# Mutating a minibinder against a Strongyloidea C-type lectin domain

The surface covered by the binder consisted of a helix near the start of the target, the loop after it, and a long strand at the end of the chain. The target was a C-type lectin domain-containing protein from Strongyloidea, and the binder was a 92-residue miniprotein.

Target sequence: MFAADSMDEWNEVMSFTPLYFWAWTGIVQEEATDAPYVKGGQLDASKVNWLVKTSSSLANGWSVASKCAAYYNMDLIASNYVYFYPCSYQYYSICEKDLGRR

Starting binder: GRLRLRLIQGPNLDPSDFEPAEVRPSDRGRVIPFEVPAEEFRETLDRIVDRAERLFAAAPDDVDLVLGVVVSGVSANGNVRIEPQIRELPAQ

Predicted starting complex, target first:
Amino acid sequence: MFAADSMDEWNEVMSFTPLYFWAWTGIVQEEATDAPYVKGGQLDASKVNWLVKTSSSLANGWSVASKCAAYYNMDLIASNYVYFYPCSYQYYSICEKDLGRR
Amino acid sequence: GRLRLRLIQGPNLDPSDFEPAEVRPSDRGRVIPFEVPAEEFRETLDRIVDRAERLFAAAPDDVDLVLGVVVSGVSANGNVRIEPQIRELPAQ
């Protein structure tokens, strides 16, 4: 699973999400009183484009049944958003691998 | 620079969900999506990676290349839809 360390990396990778589809972001929140975080990455999850801008996680769909966040691509960077959904939903998954260095 | 793979995999979908998507005009040098039998996916991916490695060998040292490969779910015919693309980024 991809885990972003910066907003530049986030923007590059999330742009591969197919148009009008969701992709898992790696952002989770385990308990109602926790903050969302990128599992395995260093990106501050508060910097991503959450659907509801003044946002508690509850306003963005978090519940005990919906602990994983996905990114929706509607082809407008300012309108593409992140929201919580059940982790069992079948969305696109992104993996990465280094292939070479020069 | 670096060459990196981003593999974007959808869940398996029924045939009604595996129709060719309209390719939006894109500044990323997107290639036309194509289908292969699922059992040929690994060999096909290896060929896509080999091509990206050749492009990387010819690229300037101050450029990263990102090979993005979007793989849609498996159709009822046992096919997967594959959409490779290559992006140039400034080296990190």

The binder's first strand paired with the target's last, making backbone hydrogen bonds between target Ser93 and Arg102. Other binder side chains lay against target Phe16 on the helix and Tyr92 on the strand.

All structures here were computed, and every binding outcome was judged from those models rather than measured. Each trial mutated the reference, meaning the best design up to that point.

## Trial 1: R24Q/Q85L/R87Q

Following R24Q/Q85L/R87Q, the binder was predicted to bind less tightly. Binder Arg87 had hydrogen-bonded to target Ser15 and packed against Phe16, whereas the shorter glutamine only grazed Phe16, a plausible cause of the decline. Leu85 kept its predecessor's contact with that ring, and binder loop position 24 gained only glancing contacts.

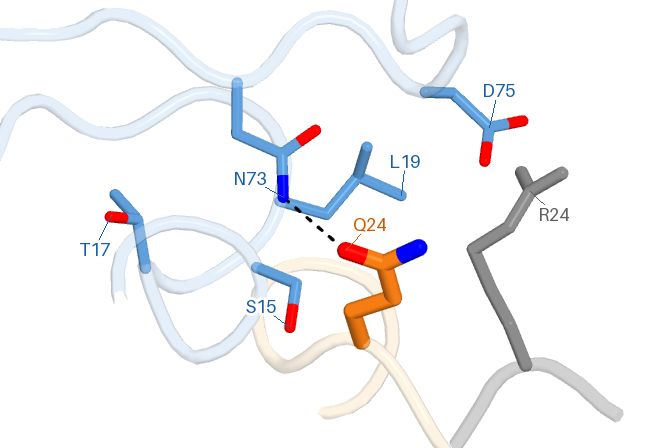
R24Q near target Leu19 and Asp75, with the old binder laid onto the new pose (old side chain gray, new orange, target residues blue). In every panel, a dashed line is a polar contact in that particular model; only those that persist from model to model count as bonds in the text.

## Trial 2: R4K/E53D/L89I

For R4K/E53D/L89I, the predicted effect on binding was neutral. Binder position 4 stayed positive and marginal to the interface. Asp53 lost a faint contact with target Leu99, and Ile89 no longer packed against target Glu12, so neither contact seemed essential.

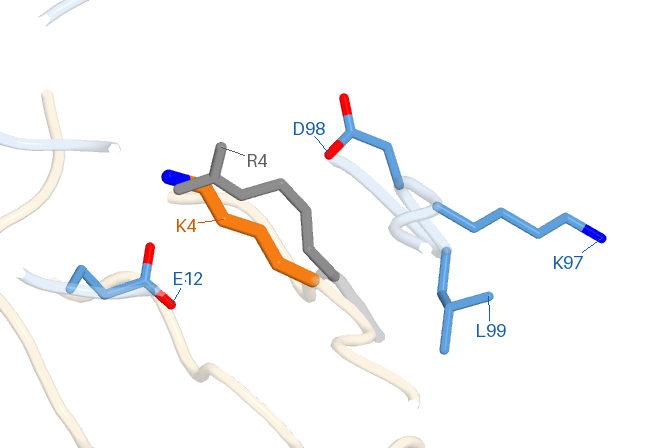
R4K with target Glu12, Lys97, Asp98 and Leu99.

## Trial 3: Q9M/A57I

Honestly, Q9M/A57I looked like a wash in the prediction. Binder strand position 9 still hydrogen-bonded to target Ser93, and helix position 57 to target Arg102. Both bonds used the binder's backbone, which probably explained the tolerance for new side chains.

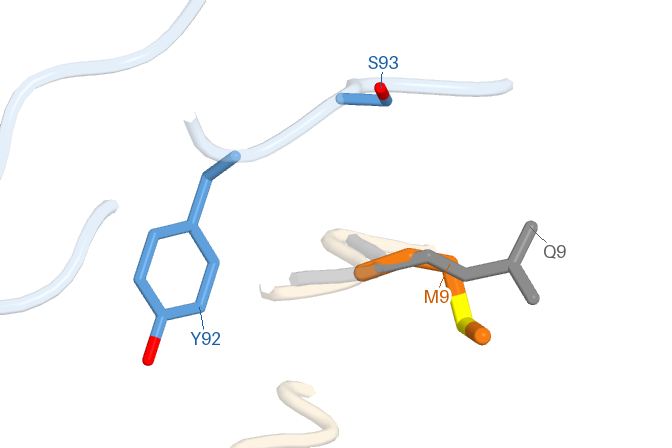
Q9M with target Tyr92 and Ser93.

## Trial 4: R2G/L3E/R24Q

In the R2G/L3E/R24Q variant, the predicted interaction was greatly weakened, and the binder could not be placed reliably. Binder Arg2 had formed a salt bridge with target Asp98, and Leu3 had packed against target Leu99. Flexible glycine and a charge beside that leucine may have loosened the paired strand. Binder Arg24 had made no lasting contact.

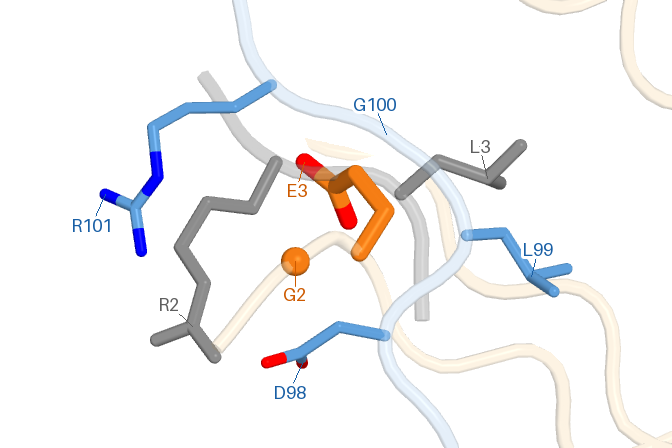
R2G and L3E, laid onto the earlier design's pose, with target Asp98 through Arg101.

## Trial 5: G1L/D61N

According to the prediction, G1L/D61N made the binder far worse at holding the target, leaving no trustworthy pose. Both positions had engaged target Arg102, binder Gly1 through its backbone and Asp61 through a salt bridge. Added bulk, lost charge or both could have been responsible.

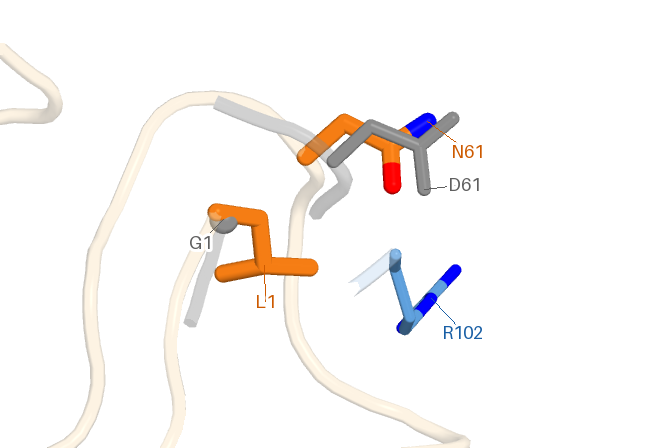
G1L and D61N, laid onto the earlier design's pose, with target Arg102.

## Trial 6: L7F/R87K

With L7F/R87K, predicted affinity was retained. Binder Phe7 kept the backbone bond to target Cys95. Lys87 still hydrogen-bonded to target Ser15 and packed against Phe16. Unlike the earlier glutamine, lysine apparently had the reach to stand in for arginine.

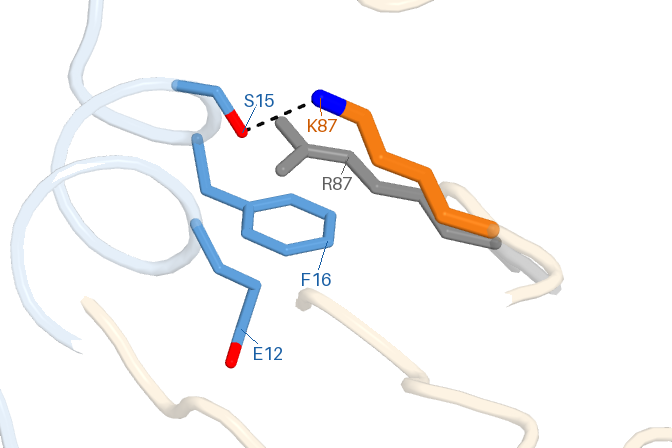
R87K with target Glu12, Ser15 and Phe16.

## Trial 7: R2Q/I8H

After R2Q/I8H, the binder was expected to bind far less tightly, and its position became uncertain. Binder Ile8 had nestled among target Phe16, Tyr92 and Ile94, a hydrophobic patch likely to suit polar histidine poorly. Glutamine also removed the charge that had paired with target Asp98, so neither mutation could be singled out.

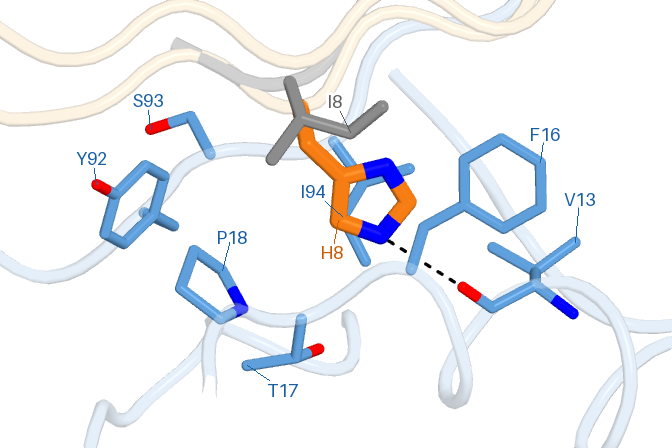
I8H with target residues including Phe16, Tyr92 and Ile94.

## Trial 8: G1Y/A59W

G1Y/A59W was computed to be strongly unfavorable, with no dependable binding arrangement. Binder Gly1 and loop residue Ala59 had both offered backbone hydrogen bonds to target Arg102. Two large rings in place of tiny residues may have crowded that end of the target.

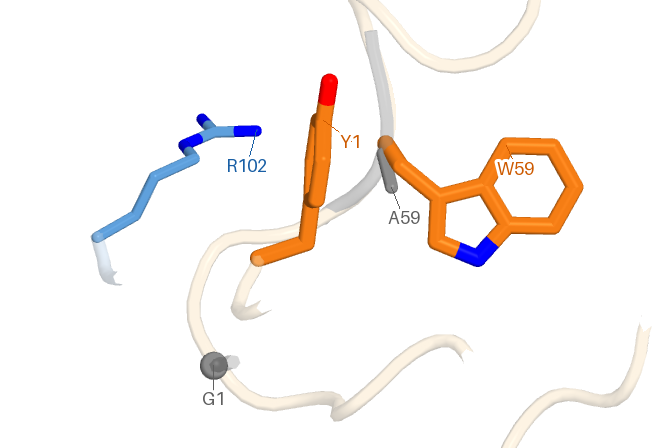
G1Y and A59W, laid onto the earlier design's pose, with target Arg102.

## Trial 9: G10F/F56E/A59Q

G10F/F56E/A59Q looked like a long step backward in the model, which could not settle on a complex. Binder Phe56 had lain against target Gly100, Arg101 and Arg102, and Ala59 had bonded to Arg102. Binder Gly10 only brushed target Tyr92, but glycine can permit turns that other residues resist. Any of the three might have mattered.

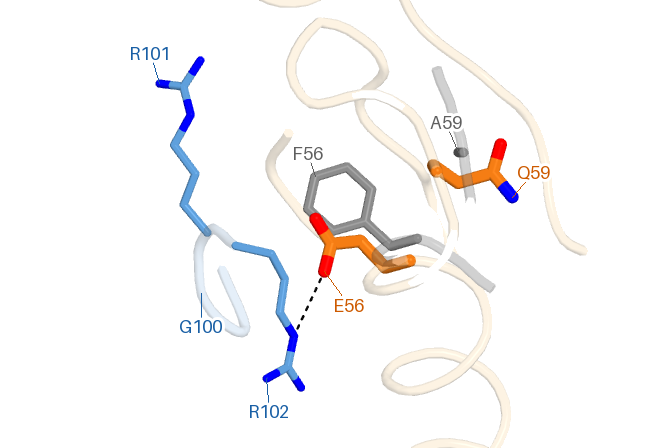
F56E and A59Q with target Gly100, Arg101 and Arg102.

## Trial 10: L7N/A57F

The modelled interaction was much weaker in the L7N/A57F variant, whose pose was unreliable. Binder Leu7 and Ala57 had made backbone bonds to target Cys95 and Arg102, respectively, and had already tolerated larger hydrophobic replacements. Asparagine may have destabilized the strand, or the ring at 57 may have fitted poorly.

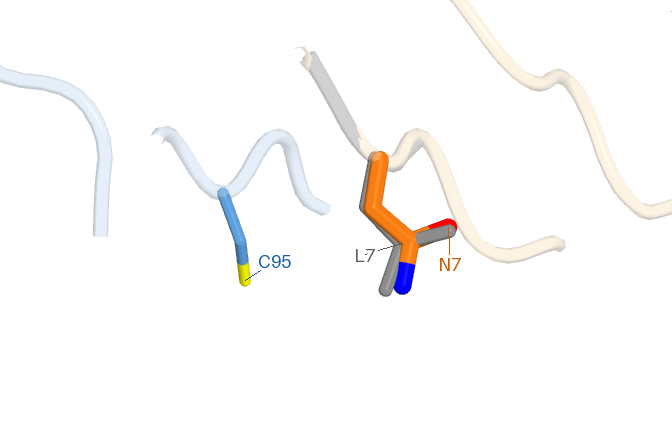
L7N with target Cys95.

## Trial 11: Q9A/R24D/V49D

The prediction made Q9A/R24D/V49D far worse at holding the target, with no credible placement. The old contacts explained little: binder Gln9 had bonded to target Ser93 through its backbone, Arg24 had no stable partner, and Val49 had just grazed target Leu99. Aspartate at 49 may have disturbed the binder's helix.

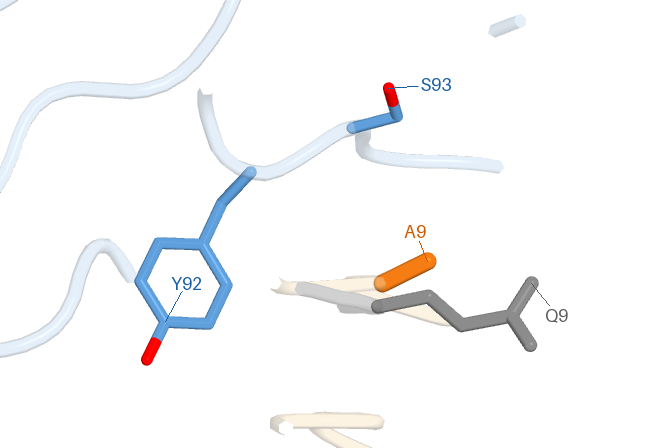
Q9A with target Tyr92 and Ser93.

## Trial 12: L5A/D61P

Predicted affinity for L5A/D61P fell below that of the reference. Binder Ala5 kept the backbone bond to target Lys97 and still touched Leu99, albeit with a smaller side chain. Pro61 gave up the salt bridge to target Arg102, the more obvious loss, though it was not tested alone.

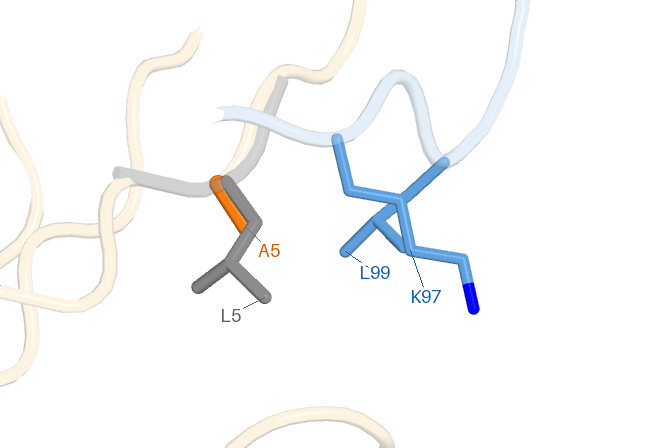
L5A with target Lys97 and Leu99.

## Trial 13: G1R/F56L/G73F

Following G1R/F56L/G73F, much looser binding was predicted, without a convincing pose. Arginine at binder position 1 added positive charge where glycine had met target Arg102, and may have been repelled. Leucine replaced the ring that had rested on target Gly100 through Arg102, while binder Gly73 had made no regular contact.

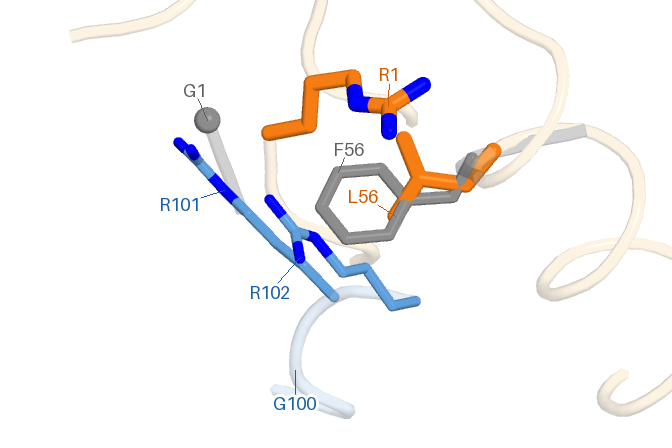
G1R and F56L with target Gly100, Arg101 and Arg102.

## Trial 14: E35A/G73P

E35A/G73P was favorable in the prediction and became the new reference. Neither strand position made steady contact with the target before or after, but binder Ser72 gained a hydrogen bond to target Tyr92. Proline may have stiffened the backbone next to that serine, although the contribution of Ala35 could not be separated.

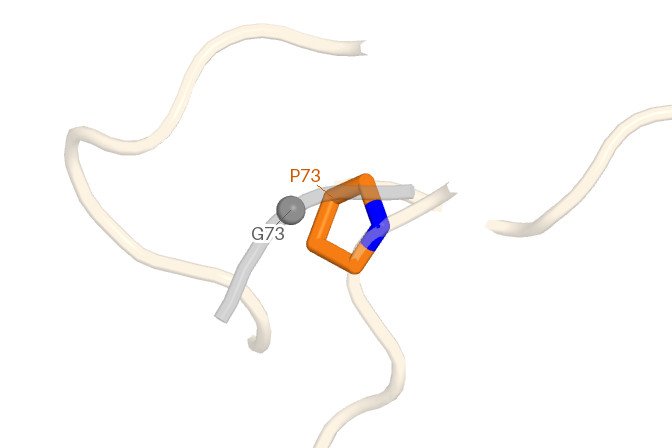
G73P, with no target residue close enough to be drawn.

## Trial 15: R2E/R4Y/A57V

Frankly, R2E/R4Y/A57V looked like a major setback, with no well-defined complex predicted. In the reference, binder Arg2 and Arg4 formed salt bridges with target Asp98 and Glu12. Reversing one charge and removing the other probably suited these acidic partners badly. Valine at binder position 57 was a less likely cause, since isoleucine had been tolerated.

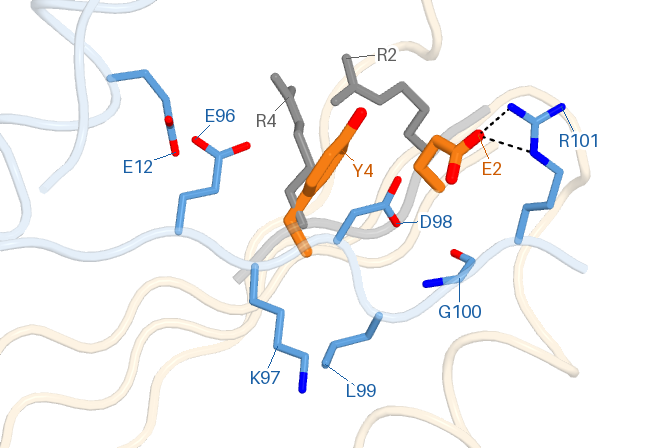
R2E and R4Y with target Glu12 and Glu96 through Arg101.

## Trial 16: I8S/L13D/V71I

In the I8S/L13D/V71I variant, the computed interaction was weakened. Binder Ser8 still touched target Phe16 and hydrogen-bonded to its backbone, but lost isoleucine's packing against Tyr92 and Ile94. The new bond seemingly did not repay the lost hydrophobic contact. Binder positions 13 and 71 remained on the fringes of target Gln90 and Tyr92, respectively.

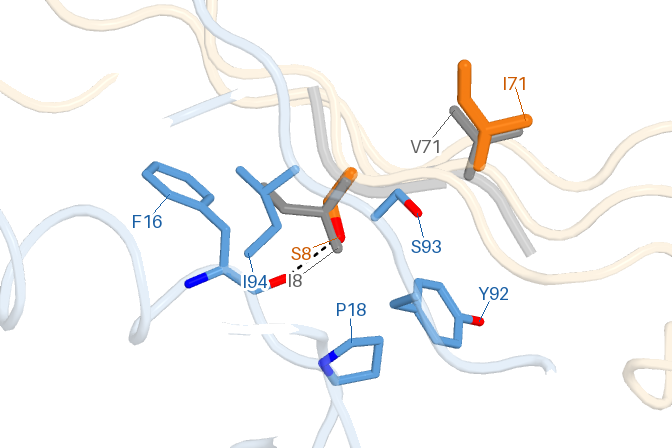
I8S and V71I with target residues including Phe16, Tyr92 and Ile94.

## Trial 17: R6L/E39S/P84V

According to the prediction, R6L/E39S/P84V held the target better, and it replaced the reference while keeping E35A/G73P. Binder Arg6 had formed salt bridges with target Glu9, Glu12 and Glu96. Leucine gave these up but packed against Val13, Phe16 and Glu96, perhaps suiting the helix's hydrophobic face better. Meanwhile, binder Arg4 picked up the bridge to target Glu96, and Ile8 gained contact with target Thr17.

Binder positions 39 and 84 stayed off the interface, but could have helped through the fold. Valine, for example, suits a strand better than proline does.

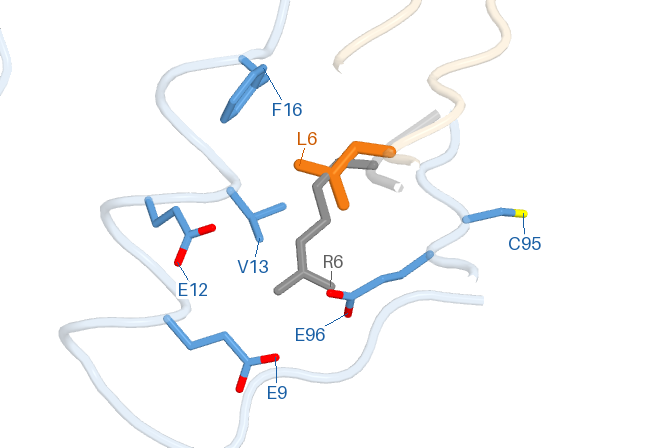
R6L with target residues including Glu12, Val13, Phe16 and Glu96.

## Trial 18: E53R/L65V/S75N

Predicted affinity held steady with E53R/L65V/S75N, and the reference stayed. Binder Arg53 reached from the helix to hydrogen-bond with the backbone of target Leu99, which glutamate had only skimmed. However, binder Ser72 lost its bond to target Tyr92, possibly cancelling the gain. Binder positions 65 and 75 had no persistent contacts.

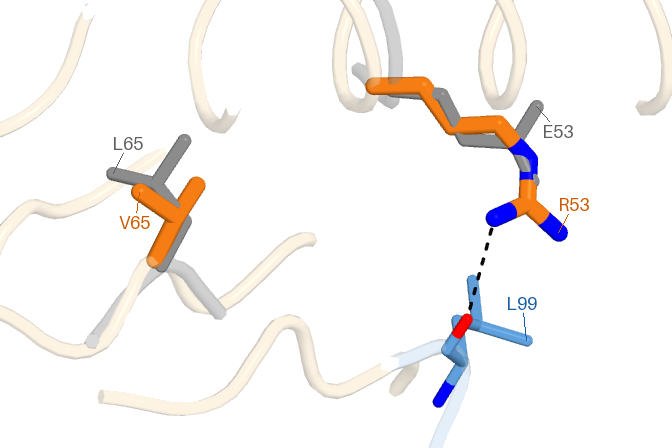
E53R and L65V with target Leu99.

## Trial 19: E53R/F56D/V71A

With E53R/F56D/V71A, the binder was expected to bind about as tightly as the reference, which was kept. Binder Arg53 again bonded to target Leu99, and position 71 remained marginal. Binder Asp56 packed only against target Arg102, losing phenylalanine's other contacts. The ring was therefore dispensable here, perhaps because Arg53 compensated, which cautioned against blaming position 56 alone in trials 9 and 13.

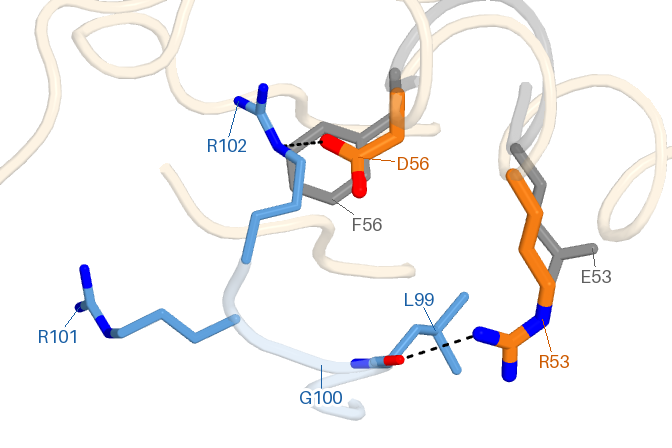
E53R and F56D with target Leu99 through Arg102.

## The final design

The best design came from trial 17 and carried R6L/E35A/E39S/G73P/P84V. It was predicted to bind far better than the starting binder, with a confidently modelled interface.

Final binder: GRLRLLLIQGPNLDPSDFEPAEVRPSDRGRVIPFAVPASEFRETLDRIVDRAERLFAAAPDDVDLVLGVVVSPVSANGNVRIEVQIRELPAQ

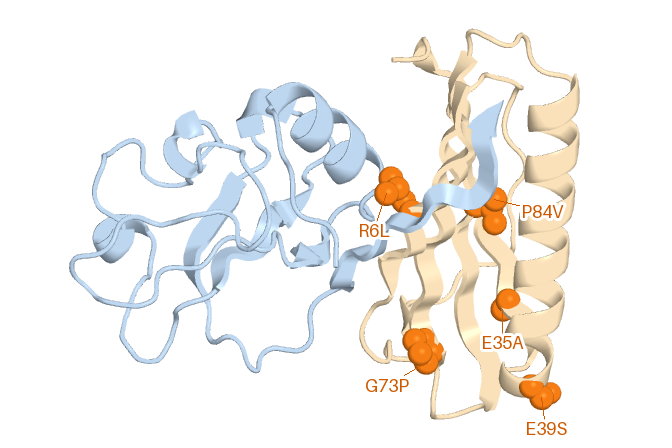
The whole final complex, with the target pale blue, the binder pale orange and side chains that differ from the start as orange spheres.

## What this target wants from a binder

The predictions favored a binder strand, positions 1 to 9, paired along target Ser93 to Arg102. Its preferred side chains were hydrophobic at 3 and 5 beside target Leu99, leucine at 6 against Val13 and Phe16, and isoleucine at 8 among Phe16, Tyr92 and Ile94. Position 4 offered a positive charge to target Glu12 and Glu96. Every variant replacing binder Arg2 fared badly, although its bridge to Asp98 was absent from the final model.

Around that strand, the models favored glycine at binder position 1 and aspartate at 61 for target Arg102, and arginine or lysine at 87 for Ser15 and Phe16. Binder Val70 and Ser72 engaged target Tyr92, possibly supported by Pro73.

The changes to avoid were bulk at binder positions 1 and 59, polar residues at 3, 7 and 8, and loss of charge at 2, 61 or 87. Because mutations always came in groups, each of these preferences remained an inference.